A minibinder for an antibiotic biosynthesis monooxygenase

The surface covered by this binder lies toward the C-terminal end of its target, an antibiotic biosynthesis monooxygenase from Desulfovibrionaceae. It runs from a helical stretch through a loop into a strand, and mixes hydrophobic side chains with acidic ones.

Target sequence: MIIVNATMQAATGKEKELEEILLELVKGTATEEGAVEYRLHKFADATGKYRFYEKFKDQKAFDFHCETDHFKTLFSKLGPLLAEEAVLDKLELIDSIPESK

Starting binder, 68 residues: FSRIVRRLARRIRRRLRRSGLLASQGVRLGARMVEAARRRFGLSPSEVAMAELFAIVAAHRILPPDNQ

A model of the two together, with the target as the first chain:
């Protein structure tokens, strides 16, 4: 299981364009068999700041995700939209509550 | 992420600052640097993707736009 947080800050005036590209990434990623979870969040207390919470079956699935045409096409559009480099944090699950509550 | 990707990102930023290039030229330079590192160090597709994103963002932040 590969777990990643990807955090992105939109450049001033590019917030809507960034969000639209990120929503398209969600649609494309939904087609990937190895994508377990792919959640796009907007920061409640920050303008134009977004985070993906991502889960892939294994490293091979994550590498496949990065090689898809939908990822590459949308990814190439991100540079002008970001105010700073994206921050990626690889995570390991320690514990959780049951999902069906 | 890997130590190699972080080191590559710093090298790319440094190279772009010294280049005198326009943003589009800097994106191409960054892409060449990432490809060279991929071949030399055997970067995974995810490491390449992260380094490429860094290079694109850095070029647009550091270098002047091509026109207008």
């Amino acid at each position: 299981m590969i777990i990643v947080n990807a955090t992105m800050q939109a450049a001033t005036g590019k917030e809507k364009e960034l969000e639209e590209i990120l929503l398209e990434l969600v649609k494309g990623t939904a087609t990937e068999e190895g994508a377990v979870e792919y959640r796009l969040h907007k920061f409640a207390d920050a303008t134009g700041k977004y985070r993906f919470y991502e889960k892939f079956k294994d490293q091979k699935a994550f590498d496949f995700h990065c090689e898809t045409d939908h990822f590459k096409t949308l990814f190439s559009k991100l540079g002008p939209l970001l105010a700073e480099e994206a921050v990626l944090d690889k995570l390991e699950l320690i514990d959780s509550i049951p999902e069906s509550k | 992420f890997s130590r190699i990707v972080r080191r590559l990102a710093r090298r790319i930023r440094r190279r772009l600052r010294r280049s005198g290039l326009l943003a589009s030229q800097g994106v191409r330079l960054g892409a060449r640097m990432v490809e060279a590192a991929r071949r030399r160090f055997g970067l995974s597709p995810s490491e390449v993707a992260m380094a490429e994103l860094f290079a694109i963002v850095a070029a647009h932040r550091i270098l002047p736009p091509d026109n207008q």

All structures and binding outcomes here come from a prediction model, and none has been measured. Each step makes one or more replacements in the binder and is compared with the reference, the best design so far. The first reference is the starting binder, which the model cannot place on the target with confidence.

Step 1 makes the replacement F1M in the binder's N-terminal loop, where F1 has no contacts that can be trusted. The variant ranks about level with the reference and is not kept. Its placement is still uncertain, so there is no interface to interpret.

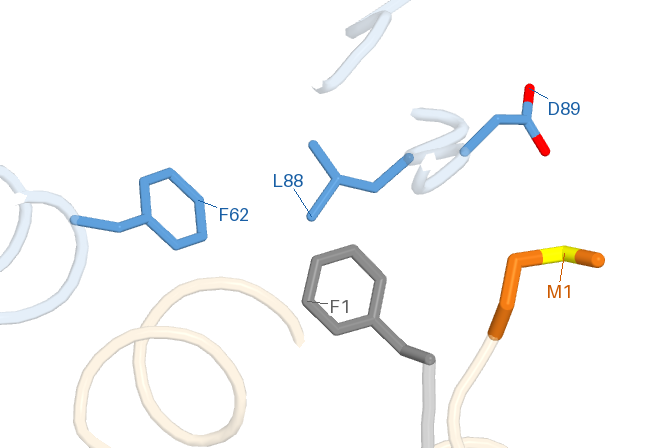
F1M near target F62, L88 and D89, with the old side chain in gray, the new one in orange and target residues in blue. The close-ups each come from a single predicted structure, whose polar contacts are dashed; only those that persist from model to model count as bonds in the text.

Step 2 combines L53V and F54H in helix 3, again at positions with no established partners. The ranking hardly moves, and the reference stays. Shortening the leucine and making the ring more polar leaves the binding mode unresolved.

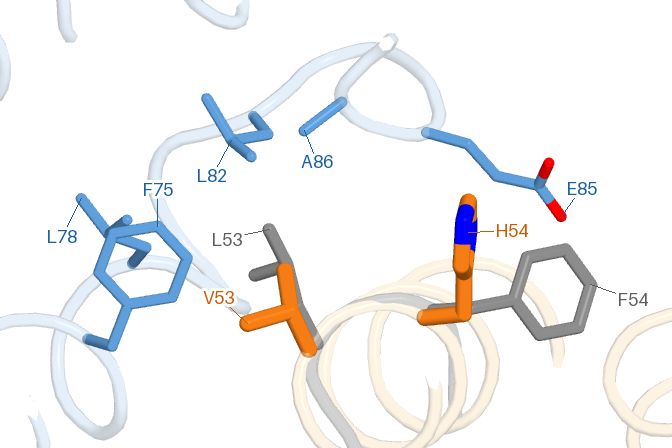
L53V and F54H with target F75, L78, L82, E85 and A86.

Step 3 tries S46R in the same helix, where the serine's contacts are likewise unknown. This variant comes out behind in the prediction and is dropped. Neither version settles convincingly on the target, so contacts cannot explain the loss.

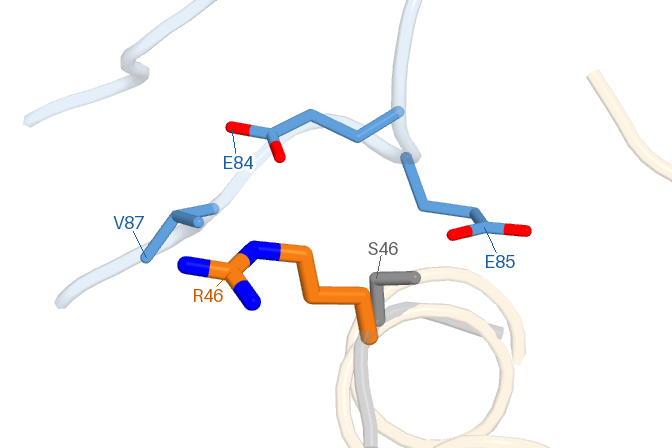
S46R with target E84, E85 and V87, the old binder laid onto the new pose.

Step 4 introduces I56S, exchanging a helix 3 isoleucine of uncertain contacts for a small polar residue. The variant is predicted to bind far more tightly and becomes the reference. The binder now takes up a defined position, with S56 just grazing target G79 and P80. So slight a contact suggests that the benefit comes from removing bulk: isoleucine may have kept the helix from lying close to the target.

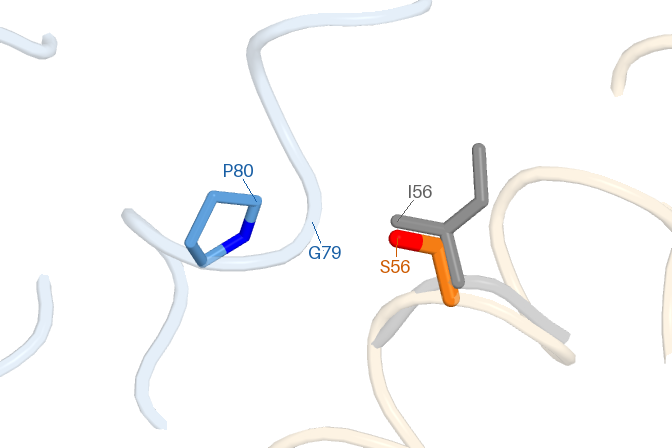
I56S beside target G79 and P80.

Step 5 makes V57M in helix 3, where the valine rests against target G79, L82 and E84. Predicted binding is essentially unchanged, and valine stays. Methionine holds the same partners and also reaches E85, so a longer reach is apparently not enough to help.

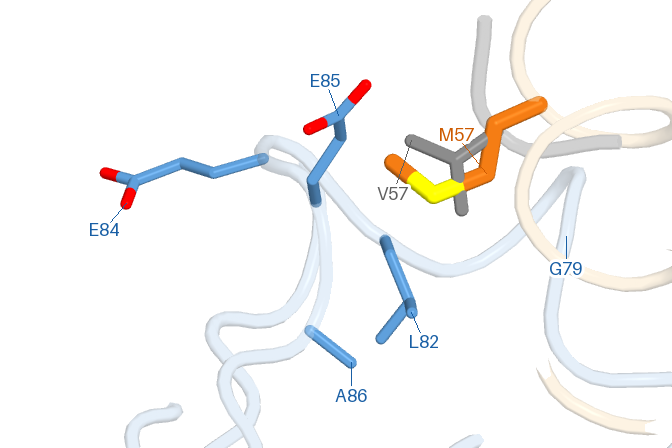
V57M among target G79, L82, E84, E85 and A86.

Step 6 tests V57I on the same valine, still lying against target G79, L82 and E84. The variant ranks higher and is carried forward. Isoleucine keeps those partners, while binder M50 gains contact with target F75, and binder F54 with target A86. A slightly larger side chain that retains valine's branching may seat the whole helix better.

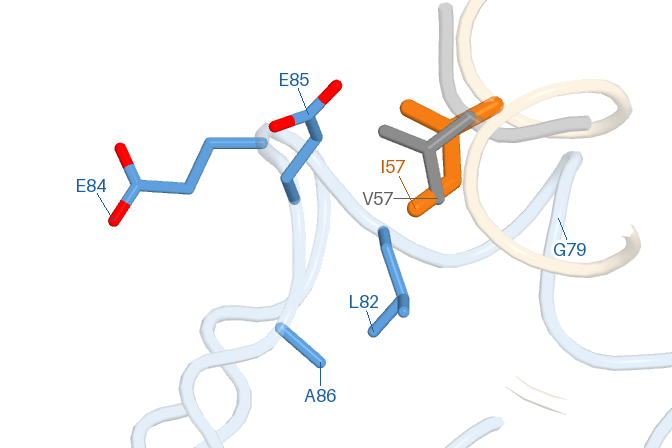
V57I among target G79, L82, E84, E85 and A86.

Step 7 pairs R13H in helix 1 with R61I in helix 3. R13 forms a salt bridge with target E85, whereas R61 only brushes target A83 and E84. Together the replacements are expected to reduce affinity sharply, and both are discarded. H13 scarcely reaches E85, and I61 lies against E84. Binder S46 and A49 pick up target D63 and C66, but binder L53, F54 and I57 lose target L82, A86 and G79, respectively. The broken salt bridge is a plausible cause, though its effect cannot be separated from that of R61I.

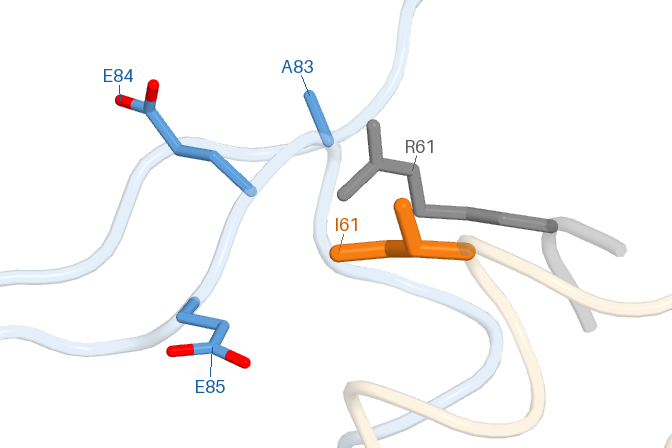
R61I with target A83, E84 and E85.

Step 8 makes F1L and I57E. In the reference, F1 touches target L88 and K90, and I57 touches target G79, L82 and E84. The pair ranks lower and is set aside. L1 finds no lasting partner, E57 keeps G79 and E84 but loses L82, and binder M50 parts from target F75. A carboxylate probably suits the neighborhood of E84 and E85 poorly, but the detached N-terminus could also contribute.

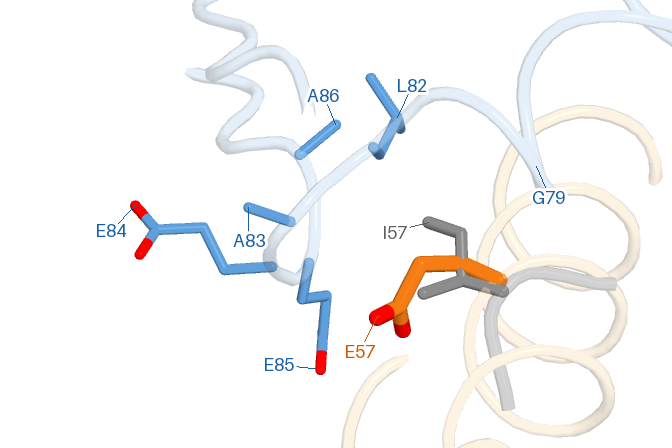
I57E with target G79, L82, A83, E84, E85 and A86.

Step 9 enlarges a helix 3 side chain with H60W, where the histidine leans on target P80. The variant comes out far behind in the prediction, so histidine remains. Tryptophan contacts both G79 and P80. Binder S46 gains hydrogen bonding to target D63 and binder A49 meets target C66, while binder L53 and F54 lose target L82 and A86. The shift resembles that of step 7 and suggests that the large ring tilts the helix away from the target's loop.

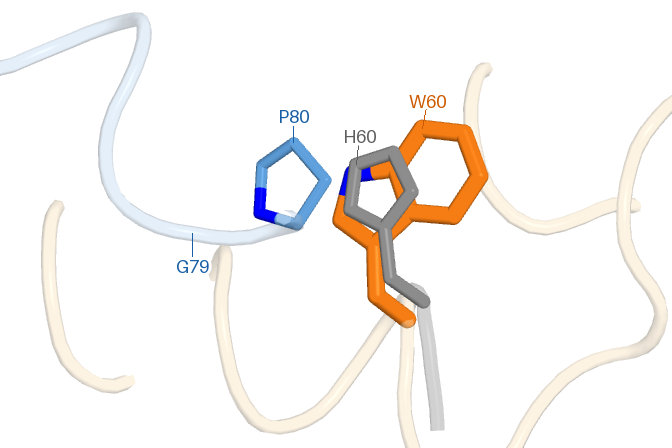
H60W beside target G79 and P80.

Step 10 puts a negative side chain at the N-terminus with F1E, removing the ring that lies against target L88 and K90. The variant is predicted to bind much more weakly and is not retained. The model can no longer place the binder reliably. Glutamate might have paired with K90, but it is probably a poor substitute for a hydrophobic group next to L88.

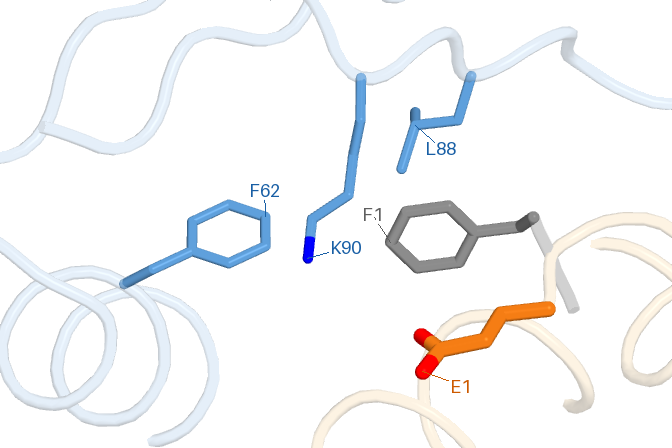
F1E with target F62, L88 and K90, the variant laid onto the earlier design's pose.

Step 11 makes L53V alone, shortening a leucine that nestles among target F75, L78 and L82. It ranks far lower, and leucine is kept. Once more the binding mode becomes uncertain, likely because valine cannot reach far enough into this hydrophobic patch. The same replacement was part of a neutral pair in step 2, but that reference had no well-defined interface to lose.

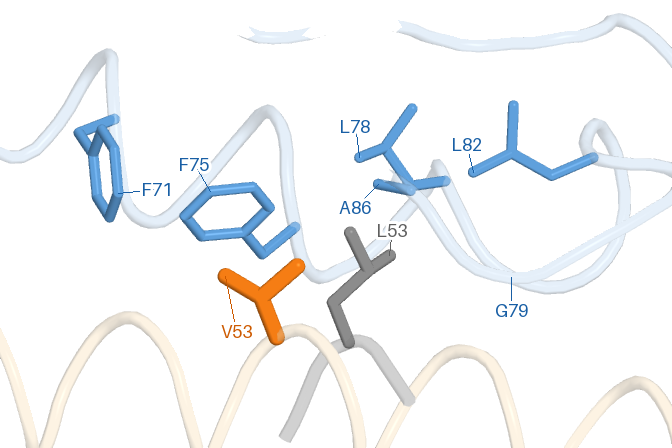
L53V with target F71, F75, L78, G79, L82 and A86.

Step 12 combines F1M and F54N. F1 contacts target L88 and K90, and F54 lies over target E85 and A86. The combination comes out ahead in the prediction, and both replacements enter the reference. M1 now touches target V87, and its backbone forms a hydrogen bond with that of L88. N54 stays against E85, and binder M50 gains target A86. Closer pairing with the strand and a more polar residue beside the acidic loop could each help. Neither can take the credit, since F1M was tested alone only in the poorly placed starting binder.

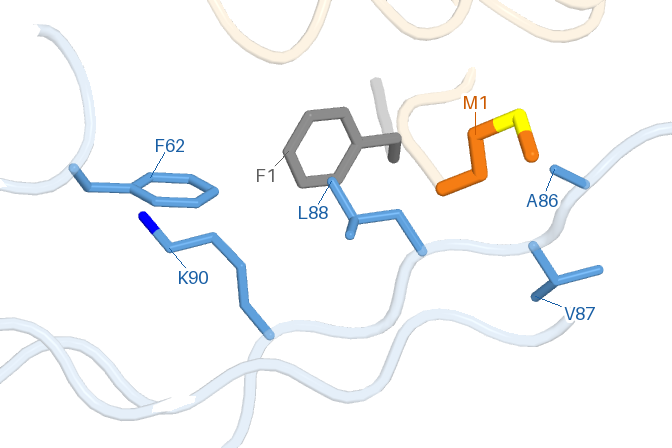
F1M with target F62, A86, V87, L88 and K90.

Step 13 tries I57F, at an isoleucine that now contacts target G79, L82, E84 and E85. The two designs rank about equally, so isoleucine stays. Phenylalanine gives up G79 and gains A83, which suggests that this site is open enough to accept a ring without rewarding it.

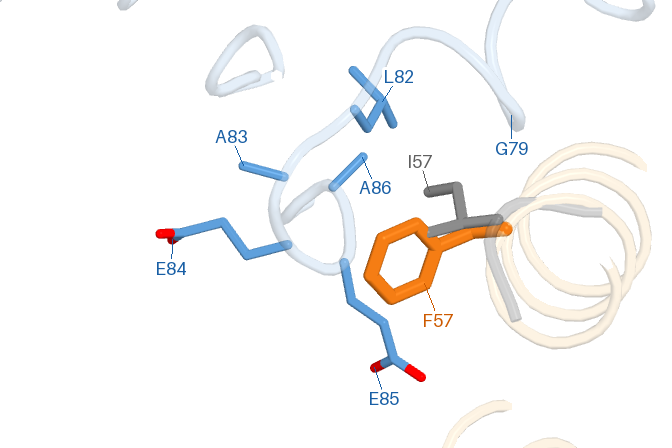
I57F with target G79, L82, A83, E84, E85 and A86.

Step 14 makes A9L in helix 1, where the alanine has only a glancing contact with target E85. The replacement is expected to enhance affinity and is adopted. Leucine touches E85 just as lightly, so its own contact does not explain the gain. Binder M50, however, adds target V87, and binder L53 adds target A86. The larger side chain may act indirectly, by adjusting how the binder's helices sit together.

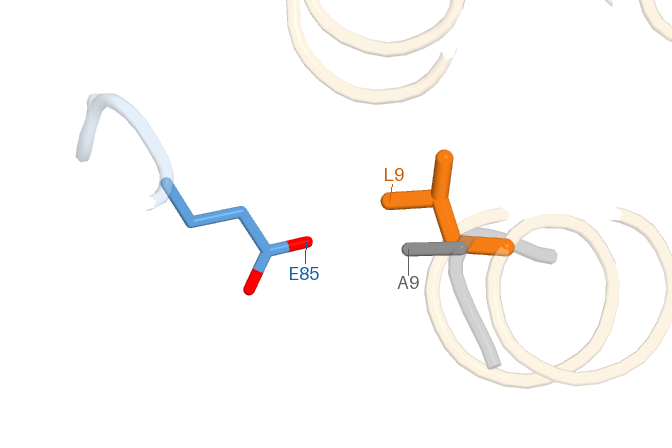
A9L near target E85.

Step 15 joins S46A with I57Q. S46 sits against target F62, and I57 against target G79, L82, E84 and E85. The prediction shows no clear preference, and the reference stands. A46 keeps the contact with F62. Q57 loses E85 but forms hydrogen bonds to the backbone of L82 and A83, which may compensate for reduced hydrophobic contact, although the two replacements could also offset each other.

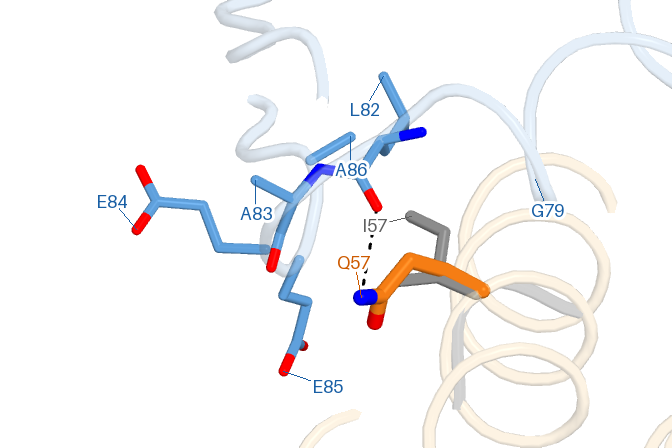
I57Q with target G79, L82, A83, E84, E85 and A86.

Step 16 changes neighbors in helix 3 with A49K and M50L. A49 faces target F71 and F75, while M50 spans target F75, A86, V87 and L88. The variant is predicted to bind far more weakly, and neither replacement is kept. K49 retains the alanine's partners and adds target K72, whereas L50 holds only L88. Branched leucine may lack methionine's reach, and lysine may crowd the aromatic rings or repel K72. The pair does not reveal which matters more.

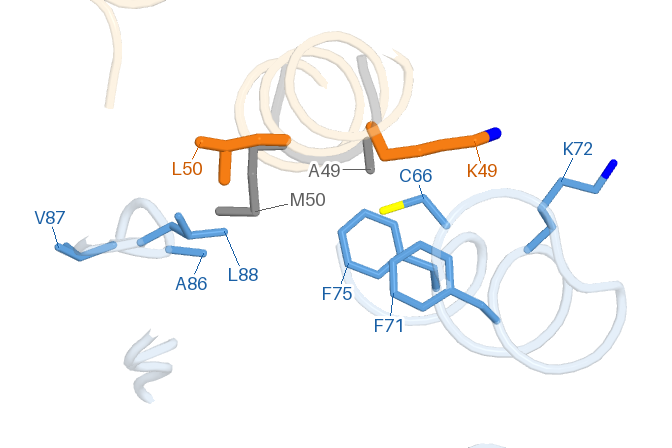
A49K and M50L with target C66, F71, K72, F75, A86, V87 and L88.

The best design overall is the reference established in step 14, carrying F1M, A9L, F54N, I56S and V57I. It ranks far higher than the start, and its interface is predicted with confidence.

Final sequence: MSRIVRRLLRRIRRRLRRSGLLASQGVRLGARMVEAARRRFGLSPSEVAMAELNASIAAHRILPPDNQ

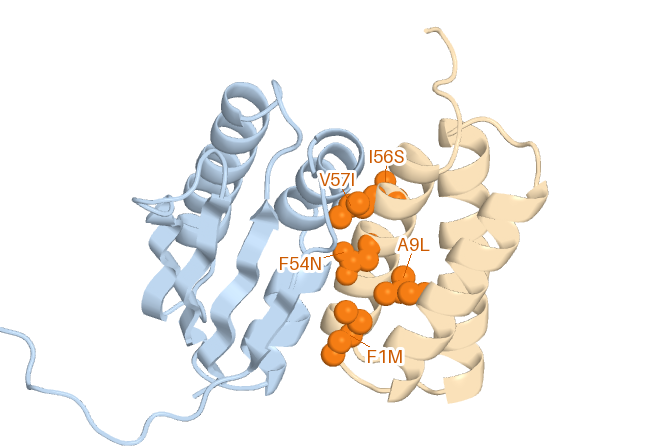
The whole final complex, with the target in pale blue, the binder in pale orange and side chains that differ from the start as orange spheres.

Against this target, the predictions favor a helix laid closely along the hydrophobic patch and the adjoining loop. At its center are binder A49 against target F71 and F75, a flexible M50 reaching from F75 to the strand at V87 and L88, and a full-length L53 among target F75, L78, L82 and A86. At one end, binder P45 meets target D63 and E67, and a small residue at position 46 meets target F62. Toward the other, the predictions favor a small serine at 56 and histidine over tryptophan at 60, both near target P80. Position 57 does better with isoleucine than valine, and also accepts phenylalanine or, alongside S46A, glutamine.

Around this core, the favored design pairs binder R13 with target E85 and lets binder N54 form a hydrogen bond to the backbone of target A86. It has leucine at position 9 and a hydrophobic methionine at position 1. The predictions argue against bulk at 56, a larger ring at 60, a shorter side chain at 53 and glutamate at 1, and less firmly against arginine at 46, tested only in the starting binder. They also disfavor R13H with R61I, F1L with I57E, and A49K with M50L, each judged only as a pair.